Designing a nanobody against a gammaproteobacterial MPN domain

The surface this nanobody covers is a largely hydrophobic stretch of β-strands, bordered by loops and a short piece of helix. It belongs to the target, an MPN domain-containing protein from Gammaproteobacteria.

Target sequence: MQYHDYEVFALLLLDTQHRVIAFRELFRGTLDSASVYPREVVKTALERNAAAVLLIHNHPSRNPEPSRADRELTIKLKDALNMVGTRTLDHIVVACEGCVSLAELGYL

Starting nanobody: QWQLVESGGGLVQAGGSLRLSCTASGRTFKVHFTGWYRQTAGNEREWVAFISNVGVTDYADSVKGRFTISRDNAKNTVYLQMNSLKPEDTAVYYCARIIIRLGPLTIEQYWGQGTPVTVSS

The predicted pose of the binder on its target:
Amino acid sequence: MQYHDYEVFALLLLDTQHRVIAFRELFRGTLDSASVYPREVVKTALERNAAAVLLIHNHPSRNPEPSRADRELTIKLKDALNMVGTRTLDHIVVACEGCVSLAELGYL
Amino acid sequence: QWQLVESGGGLVQAGGSLRLSCTASGRTFKVHFTGWYRQTAGNEREWVAFISNVGVTDYADSVKGRFTISRDNAKNTVYLQMNSLKPEDTAVYYCARIIIRLGPLTIEQYWGQGTPVTVSS
Repeated sequence: MQYHDYEVFALLLLDTQHRVIAFRELFRGTLDSASVYPREVVKTALERNAAAVLLIHNHPSRNPEPSRADRELTIKLKDALNMVGTRTLDHIVVACEGCVSLAELGYL
Repeated sequence: QWQLVESGGGLVQAGGSLRLSCTASGRTFKVHFTGWYRQTAGNEREWVAFISNVGVTDYADSVKGRFTISRDNAKNTVYLQMNSLKPEDTAVYYCARIIIRLGPLTIEQYWGQGTPVTVSS
């Protein structure tokens, strides 16, 4: 398995029947969560007419524990998406050691 | 060699209960989601319920309060407990699983063969 040396942020876009519309990588880089712009996330959801999304984010060289920045970004994106009628089902942080659900941890 | 196998369907009277199972065989994956869908002849598959590998759930309005989705990760199995069944719940029930793979970051989707449920009045 090959790991990125940078973070990737992606959306899994779902319709009202939880069928997959698209899987879109939106951001990658060495920058923190400040590089994930709510405007671009909302634009992507609207262009595809998504009823729901799953937010997916990798940690390239560490365990999947969400940072404070990850948690703050999640709330910001959830609120922005909700204003346009798109539900955020979860935010999954993925690393080589495993994955973590922010919804399960109570941060969503 | 990845397979999803549904079981637990059958004939039941209105008001009764059934428990469906969806068991995956083969490799386990870090991030996956399982959905139950149902289909009557001549119609599209209708979403019923959703669960992630960590227990986040969602339900279609038509089954909320009557159906409960759950998981047993040790058995790689997802269950759908169907209570207070109505004739309109009659359908072939399918499970589907979405798997997120690392390196590269991609998704795959798999479907079971379906299990028929008939609810008589």

Residues are numbered sequentially along each chain, not by an antibody scheme. All structures and outcomes here come from computation, and none from experiment. Each trial alters the working design, the best so far, and is compared with it.

1. What does I100→L in the binder's CDR3 do? The predicted effect is positive, and the change is kept. Isoleucine rests against target I56, while leucine reaches both I56 and F23. Moving the branch point outward may suit this hydrophobic patch, though the added contact need not be the cause.

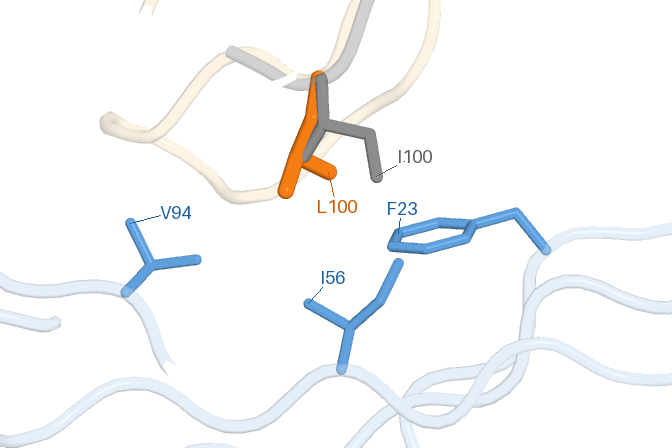
I100→L near target F23, I56 and V94, with the old side chain gray, the new one orange and target residues blue. Here and below, any dashes link polar atoms that lie close in one sampled model; the text goes by what most predictions agree on, which may be fewer bonds.

2. How do K30→M in CDR1 and F50→Q in CDR2 fare together? The calculation strongly disfavors the pair, which is dropped. Binder K30 hydrogen-bonds to the backbone of target A95 and C96, and binder F50 lies against target H18 and L89. The variant cannot be placed reliably, and this trial cannot separate the changes.

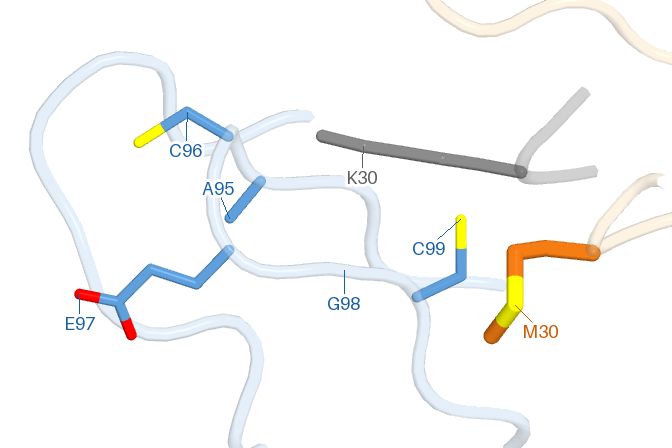
K30→M beside target residues A95 to C99.

3. What about F50→Q alone? It is expected to give a much weaker binder and is discarded. Again no dependable arrangement emerges, so this change suffices for a large loss. Glutamine's polar amide probably cannot replace a phenyl ring against target H18 and L89.

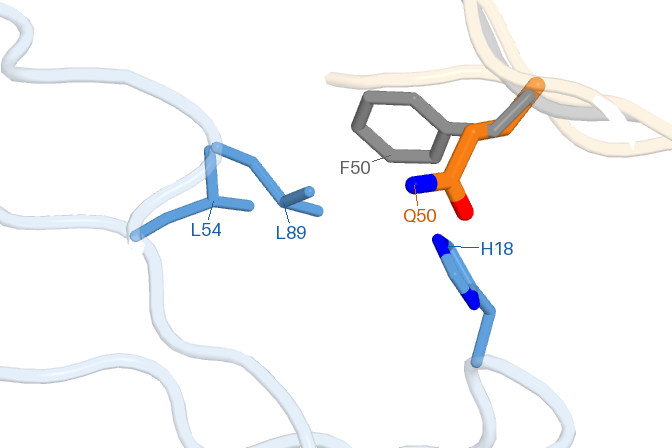
F50→Q overlaid on the earlier pose, with target H18, L54 and L89.

4. Does L100→V matter? The predicted effect is neutral, so leucine stays. The smaller valine keeps the contact with target I56 and gives up F23, which suggests that reaching F23 from here is not essential.

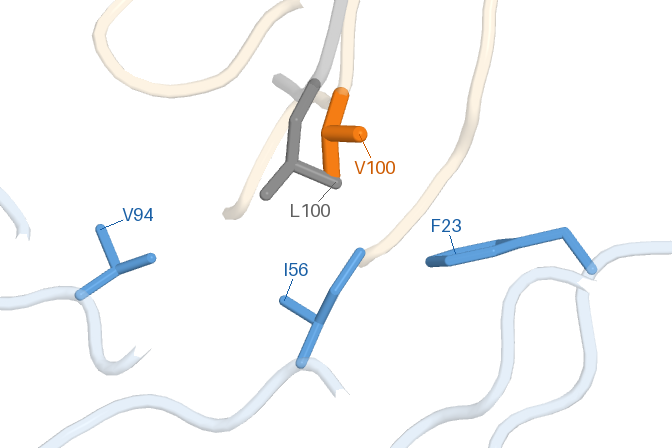
L100→V with target F23, I56 and V94.

5. What follows from F50→Y? The predicted effect is strongly negative, and phenylalanine stays. Tyrosine loses the packing with target H18 and L89 and only grazes target L54. Binder V54 and V56 gain contacts on the target's helix, while binder F33 loses target L12. The added hydroxyl may fit poorly and shift the interface.

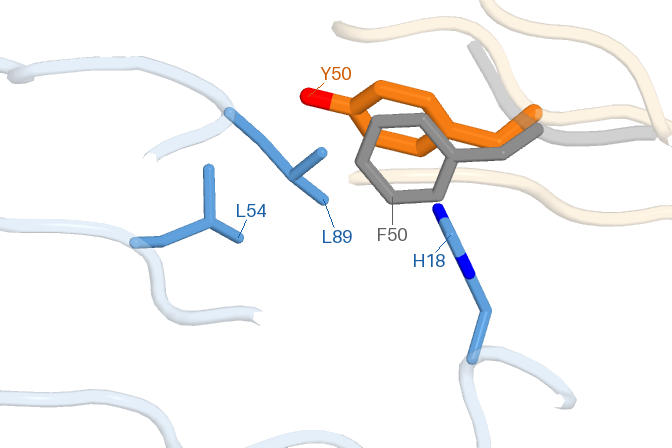
F50→Y with target H18, L54 and L89.

6. And F50→N? It is heavily disfavored by the calculation and set aside. No trustworthy model of the complex results. Short, polar asparagine presumably lacks the hydrophobic face that phenylalanine offers target H18 and L89.

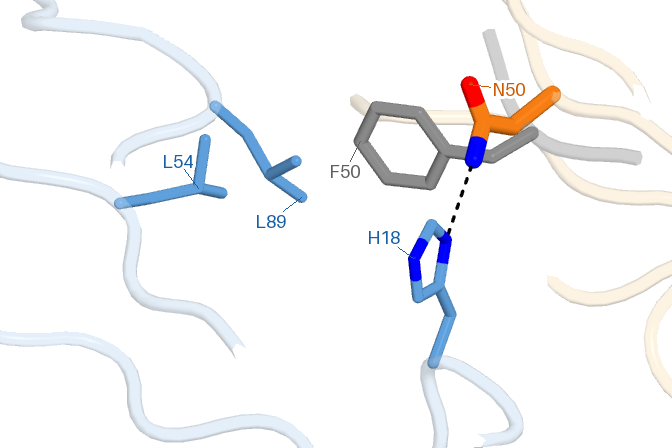
F50→N near target H18, L54 and L89.

7. What happens with V54→L in CDR2? The variant is expected to be a stronger binder and becomes the working design. Valine meets only target S101, whereas leucine also reaches I92, C99 and V100. Its length and shape seem to let it cover more of these largely nonpolar strands.

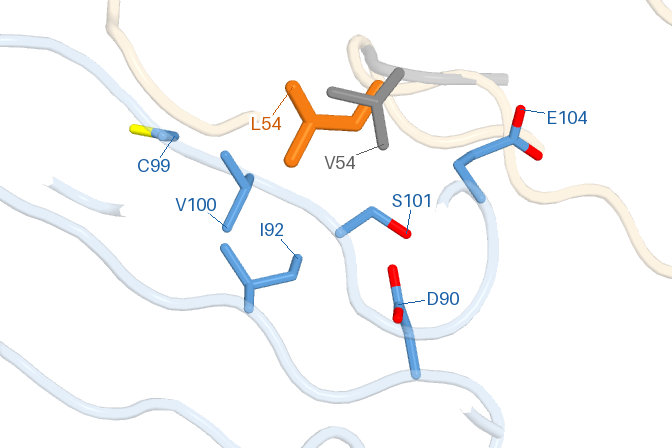
V54→L among target I92, C99, V100 and S101.

8. How does V31→I in CDR1 combine with I98→R in CDR3? The calculation favors the pair, and both are carried forward. Binder residue 31 moves from target I92 and C99 to V94. Arginine keeps the contact with target V20, gives up L12 and hydrogen-bonds to the H18 backbone. Elsewhere, binder L102 gains target I56 and N58, and binder F50 loses target L54 and L89. Arginine's aliphatic stem and polar tip may suit this loop, but neither change can be credited alone.

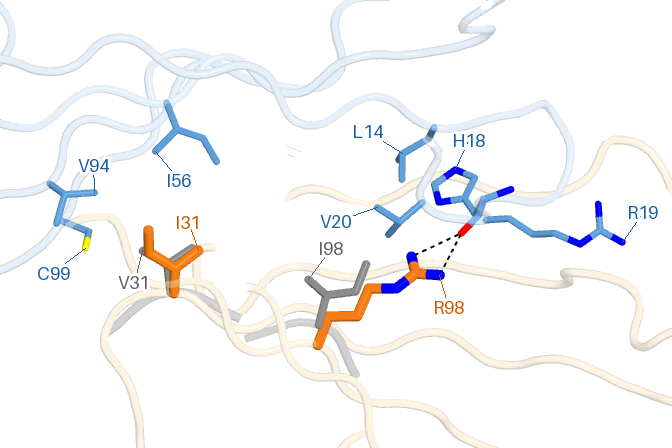
V31→I and I98→R with target H18, V20, V94 and C99.

9. What comes of K30→L together with L105→G in CDR3? A large negative effect is predicted, and neither is kept. Leucine at binder position 30 still touches target C99 but cannot make lysine's hydrogen bonds. Binder L105 spans target A10, F23, R24 and E25, whereas glycine only brushes F23. Either loss, or both, could be responsible.

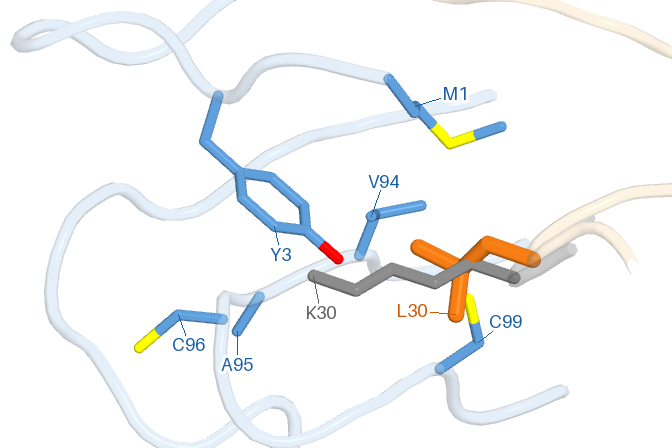
K30→L near target V94, A95, C96 and C99.

10. How does the binder respond to L54→K? It is expected to bind more weakly, so leucine remains. Lysine hydrogen-bonds to the target's C99 backbone and reaches E104, but leaves I92 and V100. The polar gain apparently does not repay the lost hydrophobic packing.

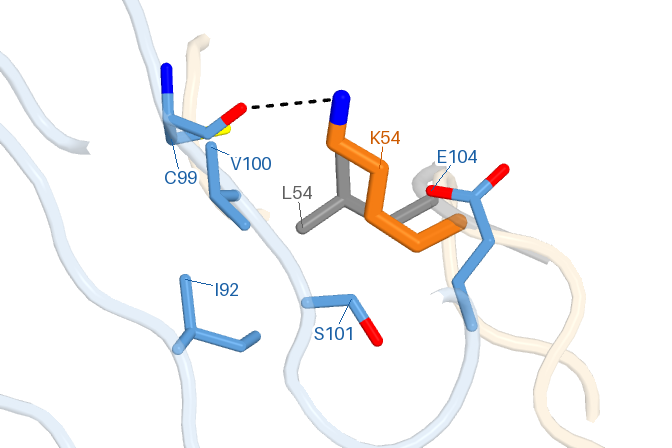
L54→K with target I92, C99, V100, S101 and E104.

11. What does L105→V bring? The calculation finds little difference, and the working design stands. Valine touches the same target residues, A10, F23, R24 and E25, so a somewhat smaller hydrophobic side chain seems adequate.

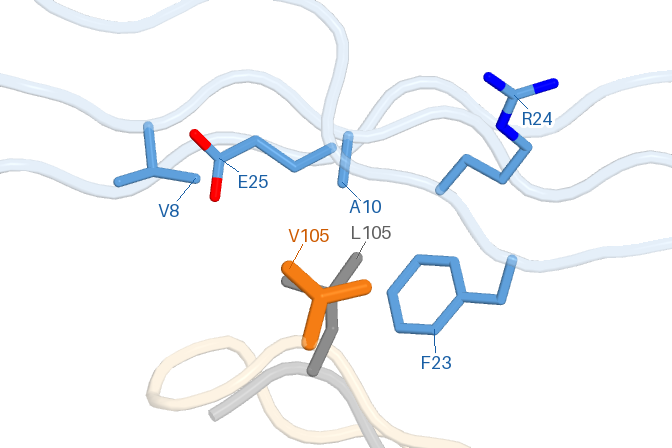
L105→V beside target A10, F23, R24 and E25.

12. What if L54→V restores the binder's original residue? The predicted effect is negative, and the reversal is dropped. Valine retains target S101 but falls short of I92, C99 and V100, which supports the reading of trial 7.

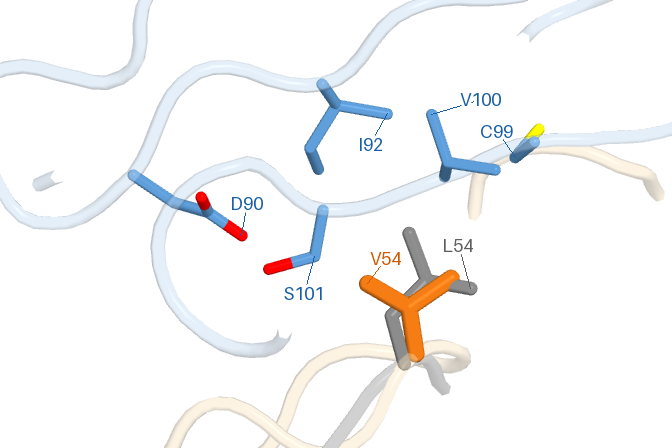
L54→V near target I92, C99, V100 and S101.

13. How do I31→V and L54→I perform as a pair? The variant is expected to be a far weaker binder and is rejected. Binder residue 31 still meets target V94, and binder residue 54 still meets target I92, C99, V100 and S101. With only small shifts elsewhere, the contacts do not explain so large a drop.

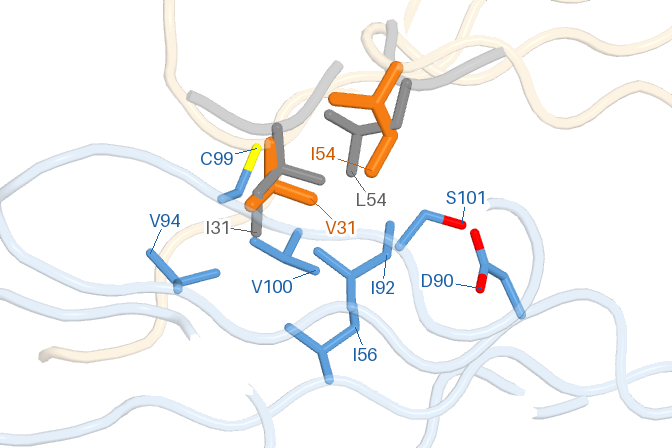
L54→I and I31→V with target I92, V94, C99, V100 and S101.

14. What is the effect of L54→G? It is disfavored by the calculation and not adopted. Leucine's packing on the target strands disappears, while the glycine backbone and binder S52 form hydrogen bonds to target D90. These appear not to make up for the missing side chain.

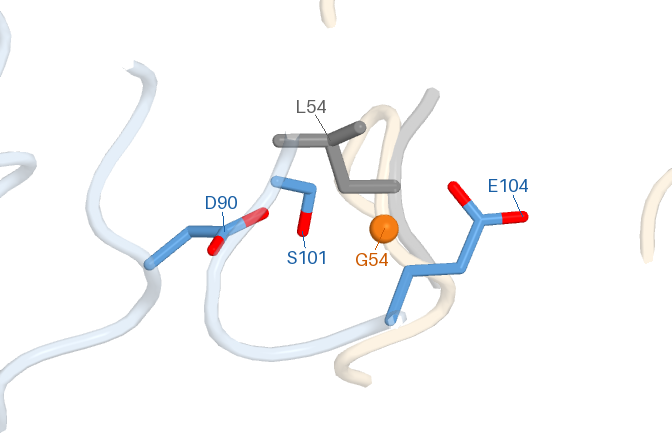
L54→G, with the old binder overlaid on the new pose, near target D90, S101 and E104.

15. Where does K30→F lead? A weaker binder is expected, so lysine stays. The ring lies against target C96 and C99, but the hydrogen bonds to the A95 and C96 backbone are gone. This spot probably prefers a side chain that can donate to backbone carbonyls.

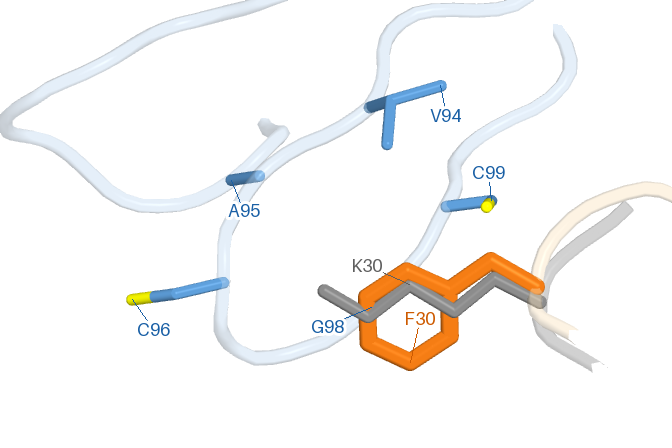
K30→F beside target A95, C96 and C99.

16. Does T106→S in CDR3 make a difference? The prediction is essentially unchanged, and threonine is retained. Both residues only skim target F23, so the methyl group likely contributes little.

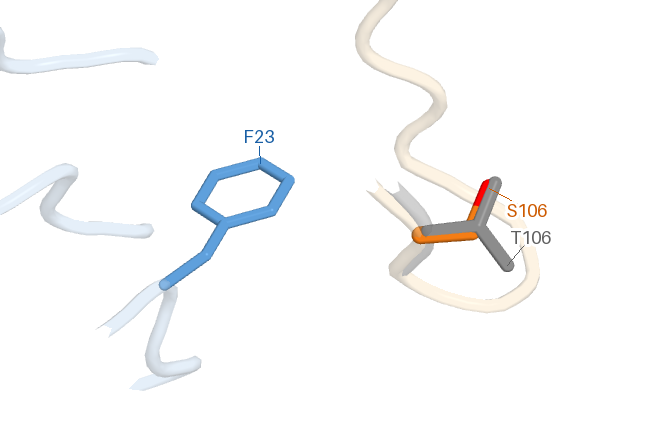
T106→S next to target F23.

17. What about I31→V with L100→I? The calculation has no preference, and the working design is unchanged. Binder residue 31 trades target V94 for I92, and binder residue 100 stays on target F23. Tolerance of valine here casts suspicion on L54→I in trial 13, although that change is never tested alone.

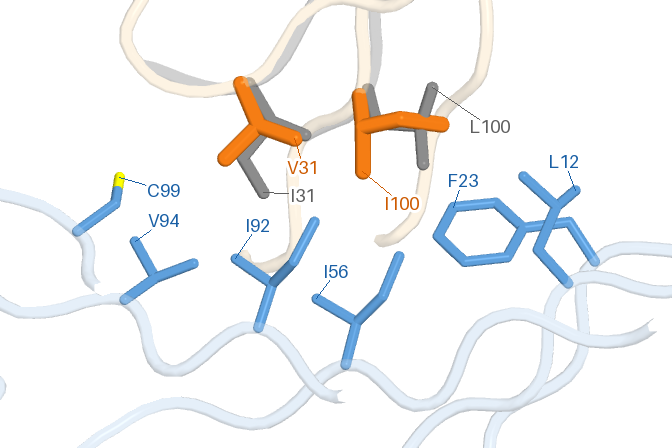
I31→V and L100→I with target F23, I56, I92 and V94.

The best design overall carries V31→I, V54→L, I98→R and I100→L. It is expected to be a much stronger binder than the start, and its interface is modelled with confidence.

Final nanobody: QWQLVESGGGLVQAGGSLRLSCTASGRTFKIHFTGWYRQTAGNEREWVAFISNLGVTDYADSVKGRFTISRDNAKNTVYLQMNSLKPEDTAVYYCARRILRLGPLTIEQYWGQGTPVTVSS

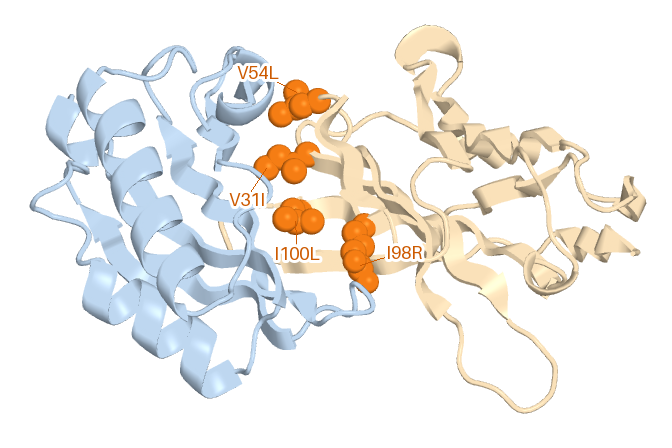
The whole final complex, with the target pale blue, the binder pale orange and the side chains that differ from the start as orange spheres.

The predictions favor hydrophobic cover for the target's strands and hydrogen bonds around their edges. The clearest preferences are in CDR2: phenylalanine at binder position 50 against target H18, and leucine at binder position 54 across target I92 and C99 to S101. Lysine is preferred at binder position 30, bonding to the target backbone. Binder I31 and R98 are favored as a pair, meeting target V94 and the H18 backbone respectively. Binder positions 100 and 105, near target F23, accept leucine or valine.

Other modelled contacts go untested. Binder F33 sits on the hydrophobic strands, binder Y37 and W47 hold the loop around target H18, and binder E44 and D58 form salt bridges with target R19 and R87.

The calculation argues against glutamine, asparagine and even tyrosine at binder position 50, against valine, glycine or lysine at 54, and against phenylalanine at 30. Isoleucine at 54 and glycine at 105 also deserve caution, though each is disfavored only alongside another change.